The starting design is a nanobody that sits against a bacterial glutaredoxin domain-containing protein, straddling a helix and the loops beside it. All structures and effects described here are predictions, and none rests on a binding measurement.

Target sequence: MEFLLFTYPNCPKCEELKKYLKETNFEGQECSLVLKESKIKIREFLKFIKRDDKGAVIIPTLILQEDGQAVAVLNNREELEDWLRSRA

Starting nanobody: QVKLQESGGGLVQPGGSLRLSCASSVPLSSFIEMGWYRQAPGKQRELVAGIILLELLLYADSVKGRFTISRDDAKNTVFLQMNSLTTEDTAVYYCNAEPLSPRDEGDYWGQGTQVTVSS

Backbone model:
Amino acid sequence: MEFLLFTYPNCPKCEELKKYLKETNFEGQECSLVLKESKIKIREFLKFIKRDDKGAVIIPTLILQEDGQAVAVLNNREELEDWLRSRA
Amino acid sequence: QVKLQESGGGLVQPGGSLRLSCASSVPLSSFIEMGWYRQAPGKQRELVAGIILLELLLYADSVKGRFTISRDDAKNTVFLQMNSLTTEDTAVYYCNAEPLSPRDEGDYWGQGTQVTVSS
Repeated sequence: MEFLLFTYPNCPKCEELKKYLKETNFEGQECSLVLKESKIKIREFLKFIKRDDKGAVIIPTLILQEDGQAVAVLNNREELEDWLRSRA
Repeated sequence: QVKLQESGGGLVQPGGSLRLSCASSVPLSSFIEMGWYRQAPGKQRELVAGIILLELLLYADSVKGRFTISRDDAKNTVFLQMNSLTTEDTAVYYCNAEPLSPRDEGDYWGQGTQVTVSS
């Protein structure tokens, strides 16, 4: 299982999810959206990205991949915990 | 050379509205991101709203629900609609554009437009 975690500065939910991911055996990377390469990378997932009722991207966005295919799009620690339990 | 020209700032009462415009000398598709930053006296410049790839909208938490970023591609212009303004929104607002092409060095910035929210 590999992850891409899209974040932005001053985001407590991002920090919470990062701490939880370190306790997993998942490999992956944080993609801060202040960086040009992260803005390019998120383009691959535009059709999967969740948005609020005002059209803004929900941060953080965690993309879980298996064999190069997105299998989950999660926005907080609770959703990741629920997703992991559903697979057990 | 890319030029960004801002307009629409001014003095407004609390609860009021303003609309900022930023006209680009080149098509907006030349940028990976365009957006608005603001800087109040004694504070660091902060992101207000942005558009990544002309599609992904980002807002600072302090402005969500009150501010709306939009664009008019035919006019090479990005807008910031600011509603329900408070005195804490008083700042110089800057238009910013990050180039898509790696041959360009750094971001482009407008000169800034003052927004003052006061009774």

Residues are numbered sequentially along each chain, without an antibody numbering scheme. The binder's CDR1 and CDR3 meet the target helix around Lys36, Lys39 and Ile40. CDR2 covers target Ile42, Arg43 and Leu46, then runs alongside the loop bearing target Val57 and reaches target Tyr8. Each variant is compared with the baseline, the best design up to that point, and its mutations are carried forward only if it becomes the new baseline.

G106N alters a CDR3 glycine that has no steady contact with the target. The prediction is that binding goes up, and the variant becomes the baseline. Asn106 makes no lasting contact either, so the interface offers no explanation, although replacing glycine may limit the loop's flexibility.

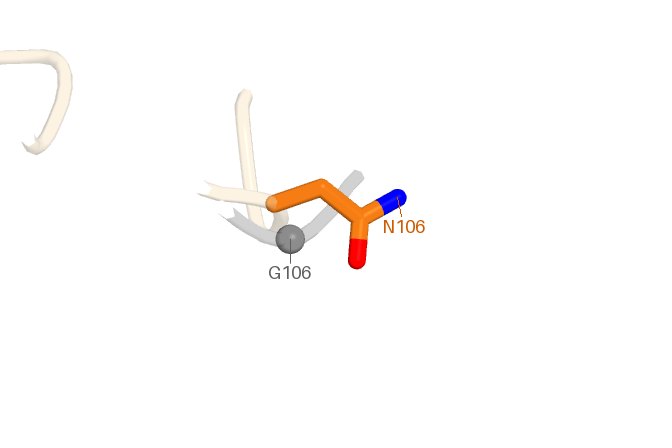
G106N, with no target residue near enough to draw; close-ups show old side chains in gray, new ones in orange and target residues in blue. In every panel, a dashed line is a polar contact in that particular model; the text goes by what most predictions agree on, which may be fewer bonds.

E33D shortens the binder glutamate that forms a salt bridge with target Lys39, while P99E replaces a proline whose backbone hydrogen-bonds to target Lys36. Following these mutations, the binder is predicted to bind much more weakly. No reliable pose emerges. Aspartate may fall short of the lysine, or the loss of proline may loosen CDR3.

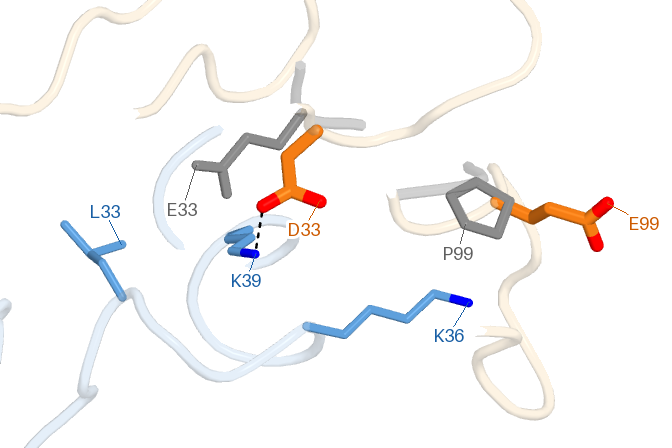
E33D and P99E with target Leu33, Lys36 and Lys39.

I32V and L53V trim the binder's Ile32, which touches target Lys36, Lys39 and Ile40, and Leu53, which by now rests against target Arg43 and Leu46. In this variant the modelled hold on the target is stronger, and both mutations enter the baseline. Val32 keeps only Lys39, Val53 retains both partners, and binder Leu100 now meets Ile40. Smaller side chains may let the loops settle better against the helix, though neither mutation can be credited alone.

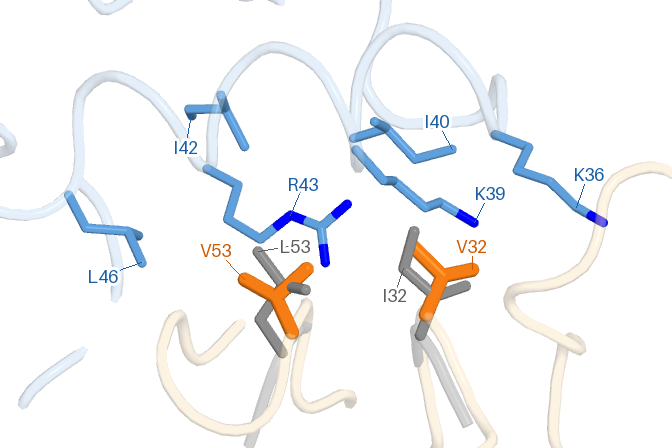
I32V and L53V with target Lys36, Lys39, Ile40, Arg43 and Leu46.

L57D puts a charge in place of the CDR2 leucine that lies against target Gly55 and shares a backbone hydrogen bond with target Val57. This binder is predicted to be far weaker than the baseline. The backbone bond survives and binder Glu55 gains one to target Arg51, but the Gly55 contact goes, as does the baseline's salt bridge from framework Lys64 to target Asp52. Backbone pairing alone seems insufficient here.

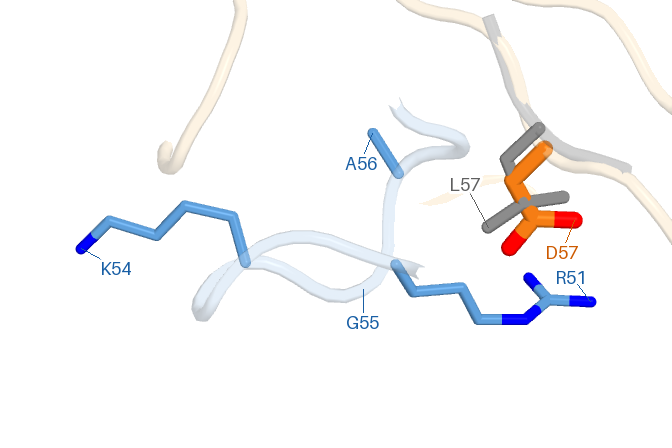
L57D with target Arg51, Lys54, Gly55 and Ala56.

E33I removes the binder's charge facing target Lys39, and L57V shortens the leucine beside target Gly55. With both applied, binding is expected to fall sharply. Ile33 still touches Lys39 but cannot form a salt bridge, and the binder's Val57 keeps its backbone bond without reaching Gly55. Binder Ile52 also leaves target Leu33. Either mutation could be responsible.

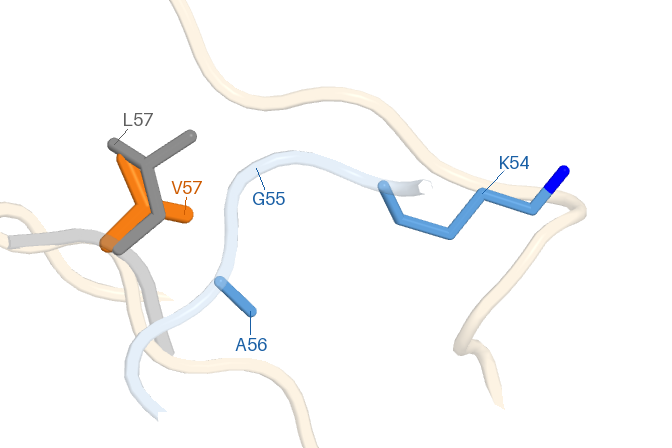
L57V with target Lys54, Gly55 and Ala56.

E33R reverses the binder's charge next to target Lys39, and L100F enlarges the leucine touching target Ile40. Together they greatly weaken predicted binding. The model cannot place this binder with confidence. An arginine facing a lysine-rich helix is likely to be repelled, though the phenylalanine could also crowd the site.

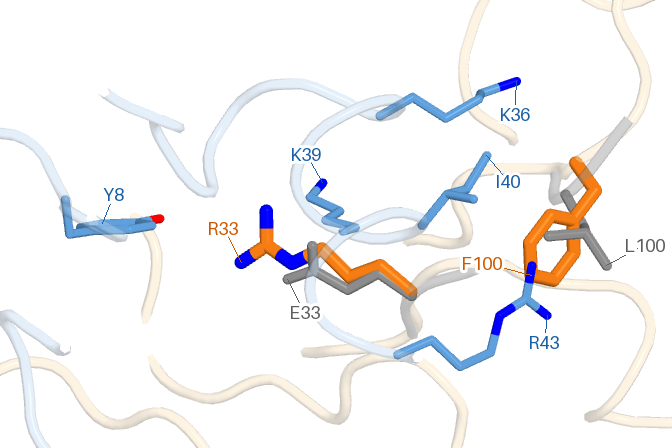
L100F and E33R, laid onto the baseline pose, with target Lys36, Lys39, Ile40 and Arg43.

L57F and Y59F replace the binder's leucine at target Gly55 and its tyrosine at target Ala56. The computed verdict is that binding is far down. Phe57 keeps its predecessor's contacts and adds Ala56, which Phe59 also touches, yet binder Lys64 loses its salt bridge to target Asp52. The ring at position 57 may shift the fit, or the tyrosine hydroxyl may be missed.

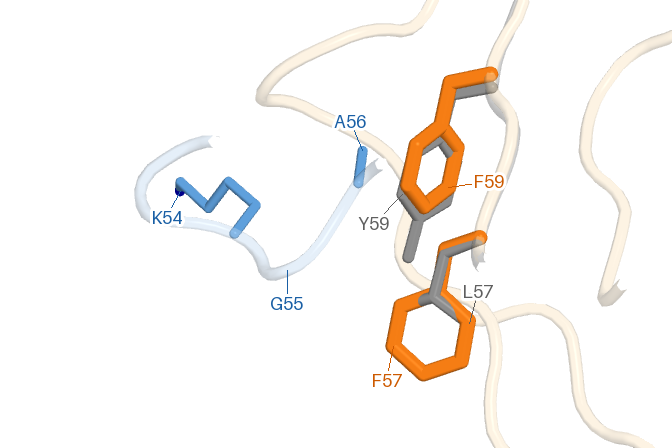
L57F and Y59F with target Lys54, Gly55 and Ala56.

L57H changes only the binder leucine that meets target Gly55 and Val57. After this mutation, the nanobody is expected to bind far more weakly. His57 has no persistent target contact, even through its backbone, and binder Lys64 and Leu100 lose target Asp52 and Ile40. The polar ring appears to unsettle the interface well beyond its own position.

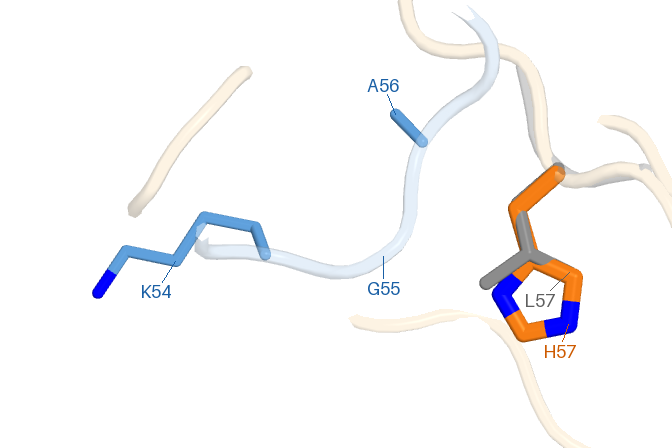
L57H with target Lys54, Gly55 and Ala56.

P99L and S101R alter CDR3 residues that both hydrogen-bond to target Lys36 through the backbone. The predicted hold is about the same, and the baseline stays. Leu99 and Arg101 preserve those bonds, and binder Val32 gains contact with Lys36. Main-chain bonds can outlast a change of side chain, which probably explains the tolerance for this pair.

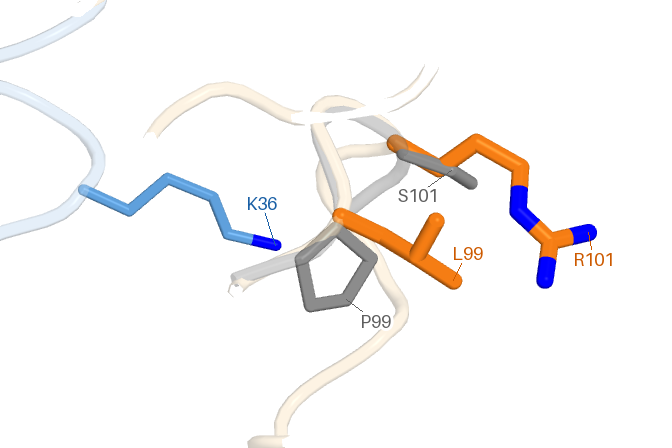
P99L and S101R with target Lys36.

L58P replaces the CDR2 leucine nestled against target Tyr8 and Val57. The result is a much weaker predicted binder than the baseline. No dependable pose is found. Proline offers less hydrophobic reach and constrains the backbone, plausibly distorting the adjacent pairing with the target loop.

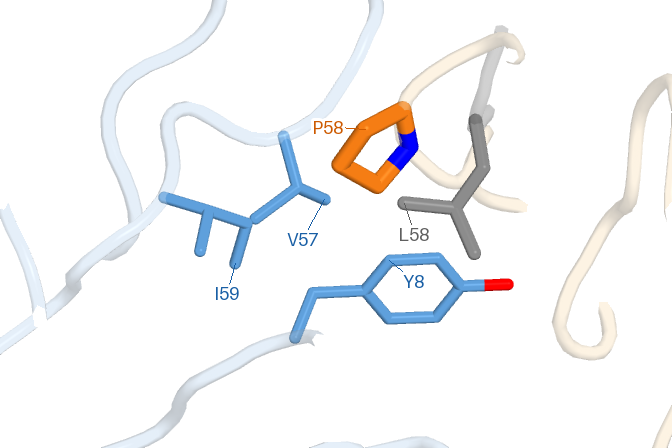
L58P with target Tyr8, Val57 and Ile59.

V32I restores the larger binder residue at target Lys39, and S101A removes the hydroxyl from the serine whose backbone bonds to target Lys36. If both are made, binding is predicted to drop steeply. Ile32 regains Lys36 and Ala101 keeps the bond, but binder Leu58, Lys64 and Leu100 lose target Val57, Asp52 and Ile40, respectively. Added bulk at position 32 may displace the binder, though the alanine could contribute.

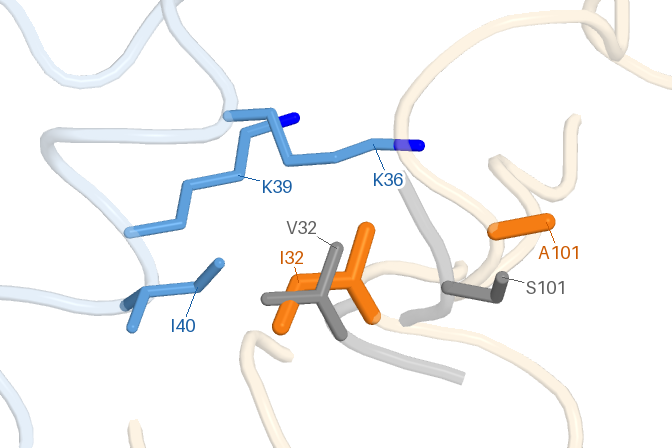
V32I and S101A with target Lys36, Lys39 and Ile40.

S30R changes a CDR1 serine with no steady target contact, and L58I reshapes the binder leucine at target Tyr8 and Val57. The pair strengthens predicted binding and joins the baseline. Arg30 stays clear of the target, Ile58 keeps the same partners, and binder Ile52 leaves target Leu33. The contacts do not explain the gain, although β-branched isoleucine may suit an extended backbone here.

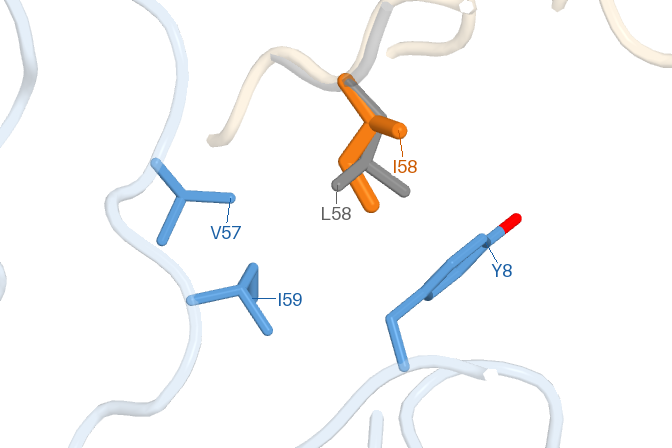
L58I with target Tyr8, Val57 and Ile59.

E55V removes the binder glutamate that touches target Leu46 and now forms a salt bridge with target Arg51; L56I alters the leucine lodged among target Ile42, Leu46 and Ile49. The prediction here is a large loss of binding. Val55 merely touches Arg51, and Ile56 trades its hydrophobic patch for target Val57. Binder Leu57 and Lys64 also lose their hold on the target loop, suggesting that CDR2 has slipped out of place.

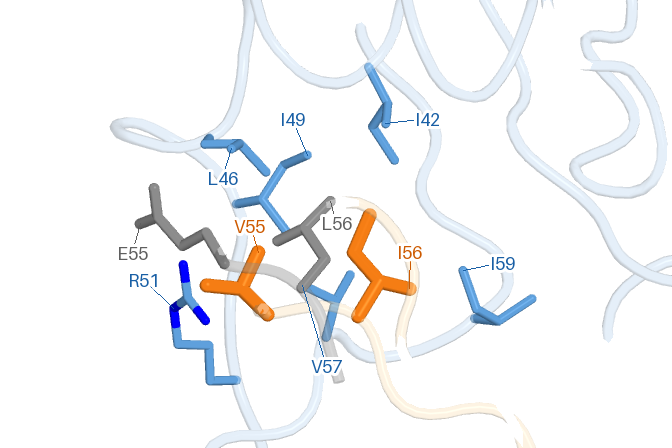
L56I and E55V with target Ile42, Leu46, Ile49, Arg51 and Val57.

L57P and Y59F change the binder residues lying against target Gly55 and Ala56. Following this pair, modelled binding is much weaker. Both keep their contacts and Pro57 adds Ala56; its backbone bond to target Val57 must use the carbonyl, since proline has no amide hydrogen. However, binder Val53 loses target Leu46 and Lys64 loses target Asp52, so the wider fit probably suffers.

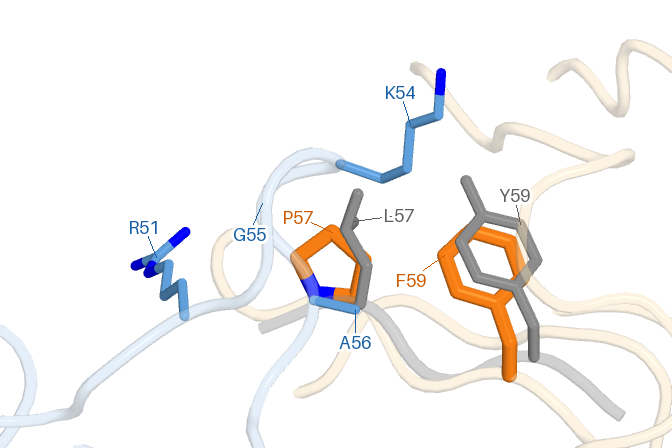
L57P and Y59F with target Arg51, Lys54, Gly55 and Ala56.

V53Q makes the binder valine at target Arg43 and Leu46 polar, while E55Y replaces the glutamate paired with target Arg51. This variant's predicted hold is far weaker. Its placement is too uncertain to read contacts from. Losing the charge pair and putting larger side chains beside Leu46 are both plausible causes.

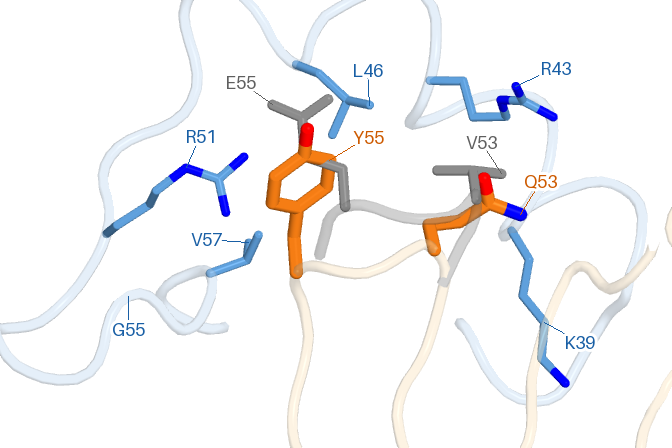
E55Y and V53Q with target Arg43, Leu46 and Arg51.

I58K and S101D introduce charges at the binder isoleucine touching target Tyr8 and Val57 and the serine bonded to target Lys36. This binder is predicted to fall far short of the baseline. Asp101 retains the backbone bond, whereas Lys58 only grazes Tyr8 and loses Val57. A charge at that hydrophobic site is the likelier culprit, though its effect is not isolated.

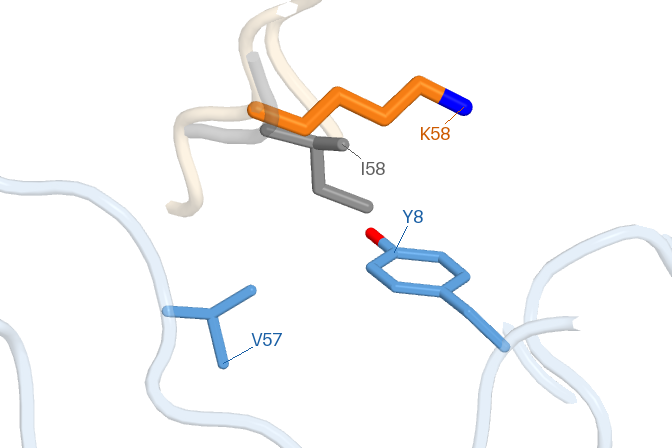
I58K with target Tyr8 and Val57.

I58F sets a ring in the binder position facing target Tyr8 and Val57, and P99K replaces the proline bonded to target Lys36. With these mutations, binding is expected to go down markedly. Phe58 and Lys99 preserve the existing contacts, which therefore do not account for the loss. The ring may fit poorly, or Lys99 may be repelled by the target's lysines.

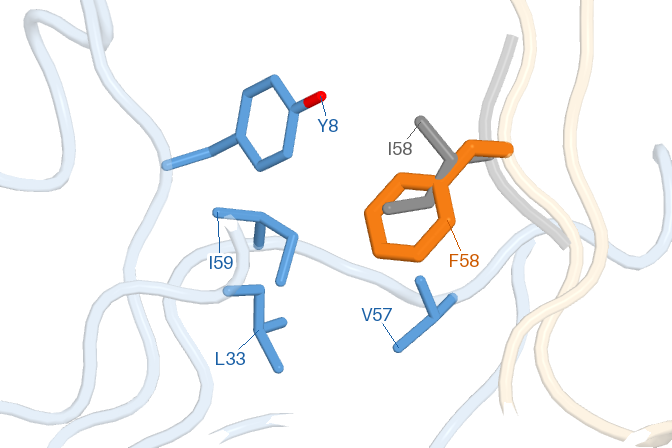
I58F with target Tyr8, Leu33, Val57 and Ile59.

V32T adds polarity at the binder valine touching target Lys39, and I58L returns leucine to the site at target Tyr8 and Val57. The combination greatly weakens modelled binding. Thr32 shifts to target Lys36, Leu58 keeps only Tyr8, and binder Val53 loses target Leu46. Threonine resembles valine in shape, so nonpolar character may matter at position 32, but the reversion at 58 could equally contribute.

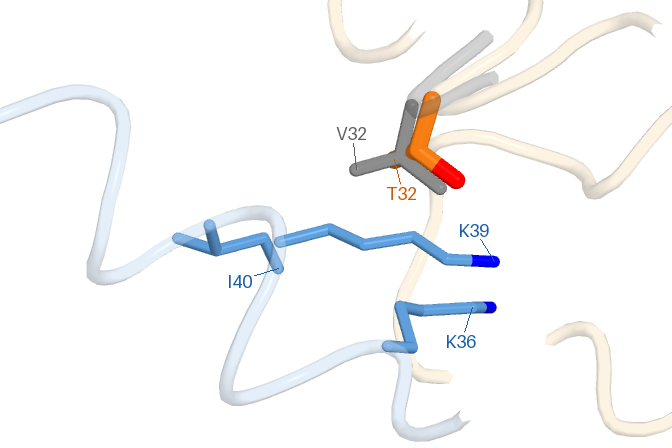
V32T with target Lys36, Lys39 and Ile40.

The best design overall carries S30R, I32V, L53V, L58I and G106N. It is predicted to bind far better than the starting nanobody, with a confidently modelled interface.

Final nanobody: QVKLQESGGGLVQPGGSLRLSCASSVPLSRFVEMGWYRQAPGKQRELVAGIIVLELLIYADSVKGRFTISRDDAKNTVFLQMNSLTTEDTAVYYCNAEPLSPRDENDYWGQGTQVTVSS

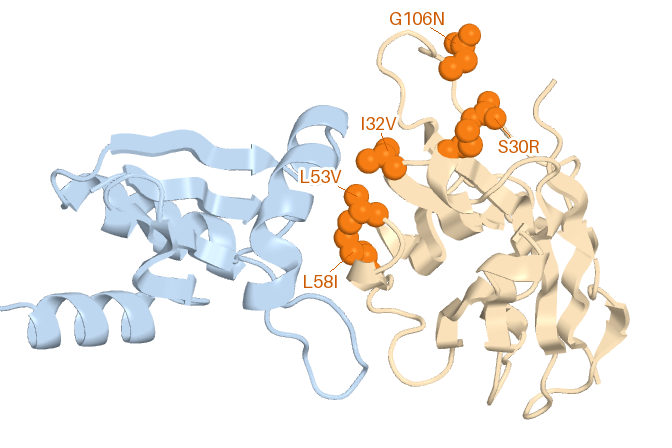
The final complex, with the target in pale blue, the binder in pale orange and side chains that differ from the start as orange spheres.

The predictions favor a binder that answers this target's charges and fits its hydrophobic patches with aliphatic side chains. Binder Glu33 and Glu98 pair with target Lys39, Glu55 with target Arg51, and Lys64 with target Asp52. Along the helix, the preferred design has compact valines at binder positions 32 and 53, Leu100 against target Ile40, and Leu56 among target Ile42, Leu46 and Ile49. Beside the target loop, it keeps Leu57 with its backbone bond to target Val57, Ile58 against target Tyr8 and Val57, and Tyr59 on target Ala56. CDR3 holds target Lys36 through the backbone at positions 99, 101 and 104, with some side-chain freedom at 99 and 101.

The predictions argue against polar replacements for binder Leu57 and against proline at 58. They also disfavor other substitutions at 57, charge or an aromatic ring at 58, and replacing Glu33 or Glu55, although that evidence comes from paired mutations.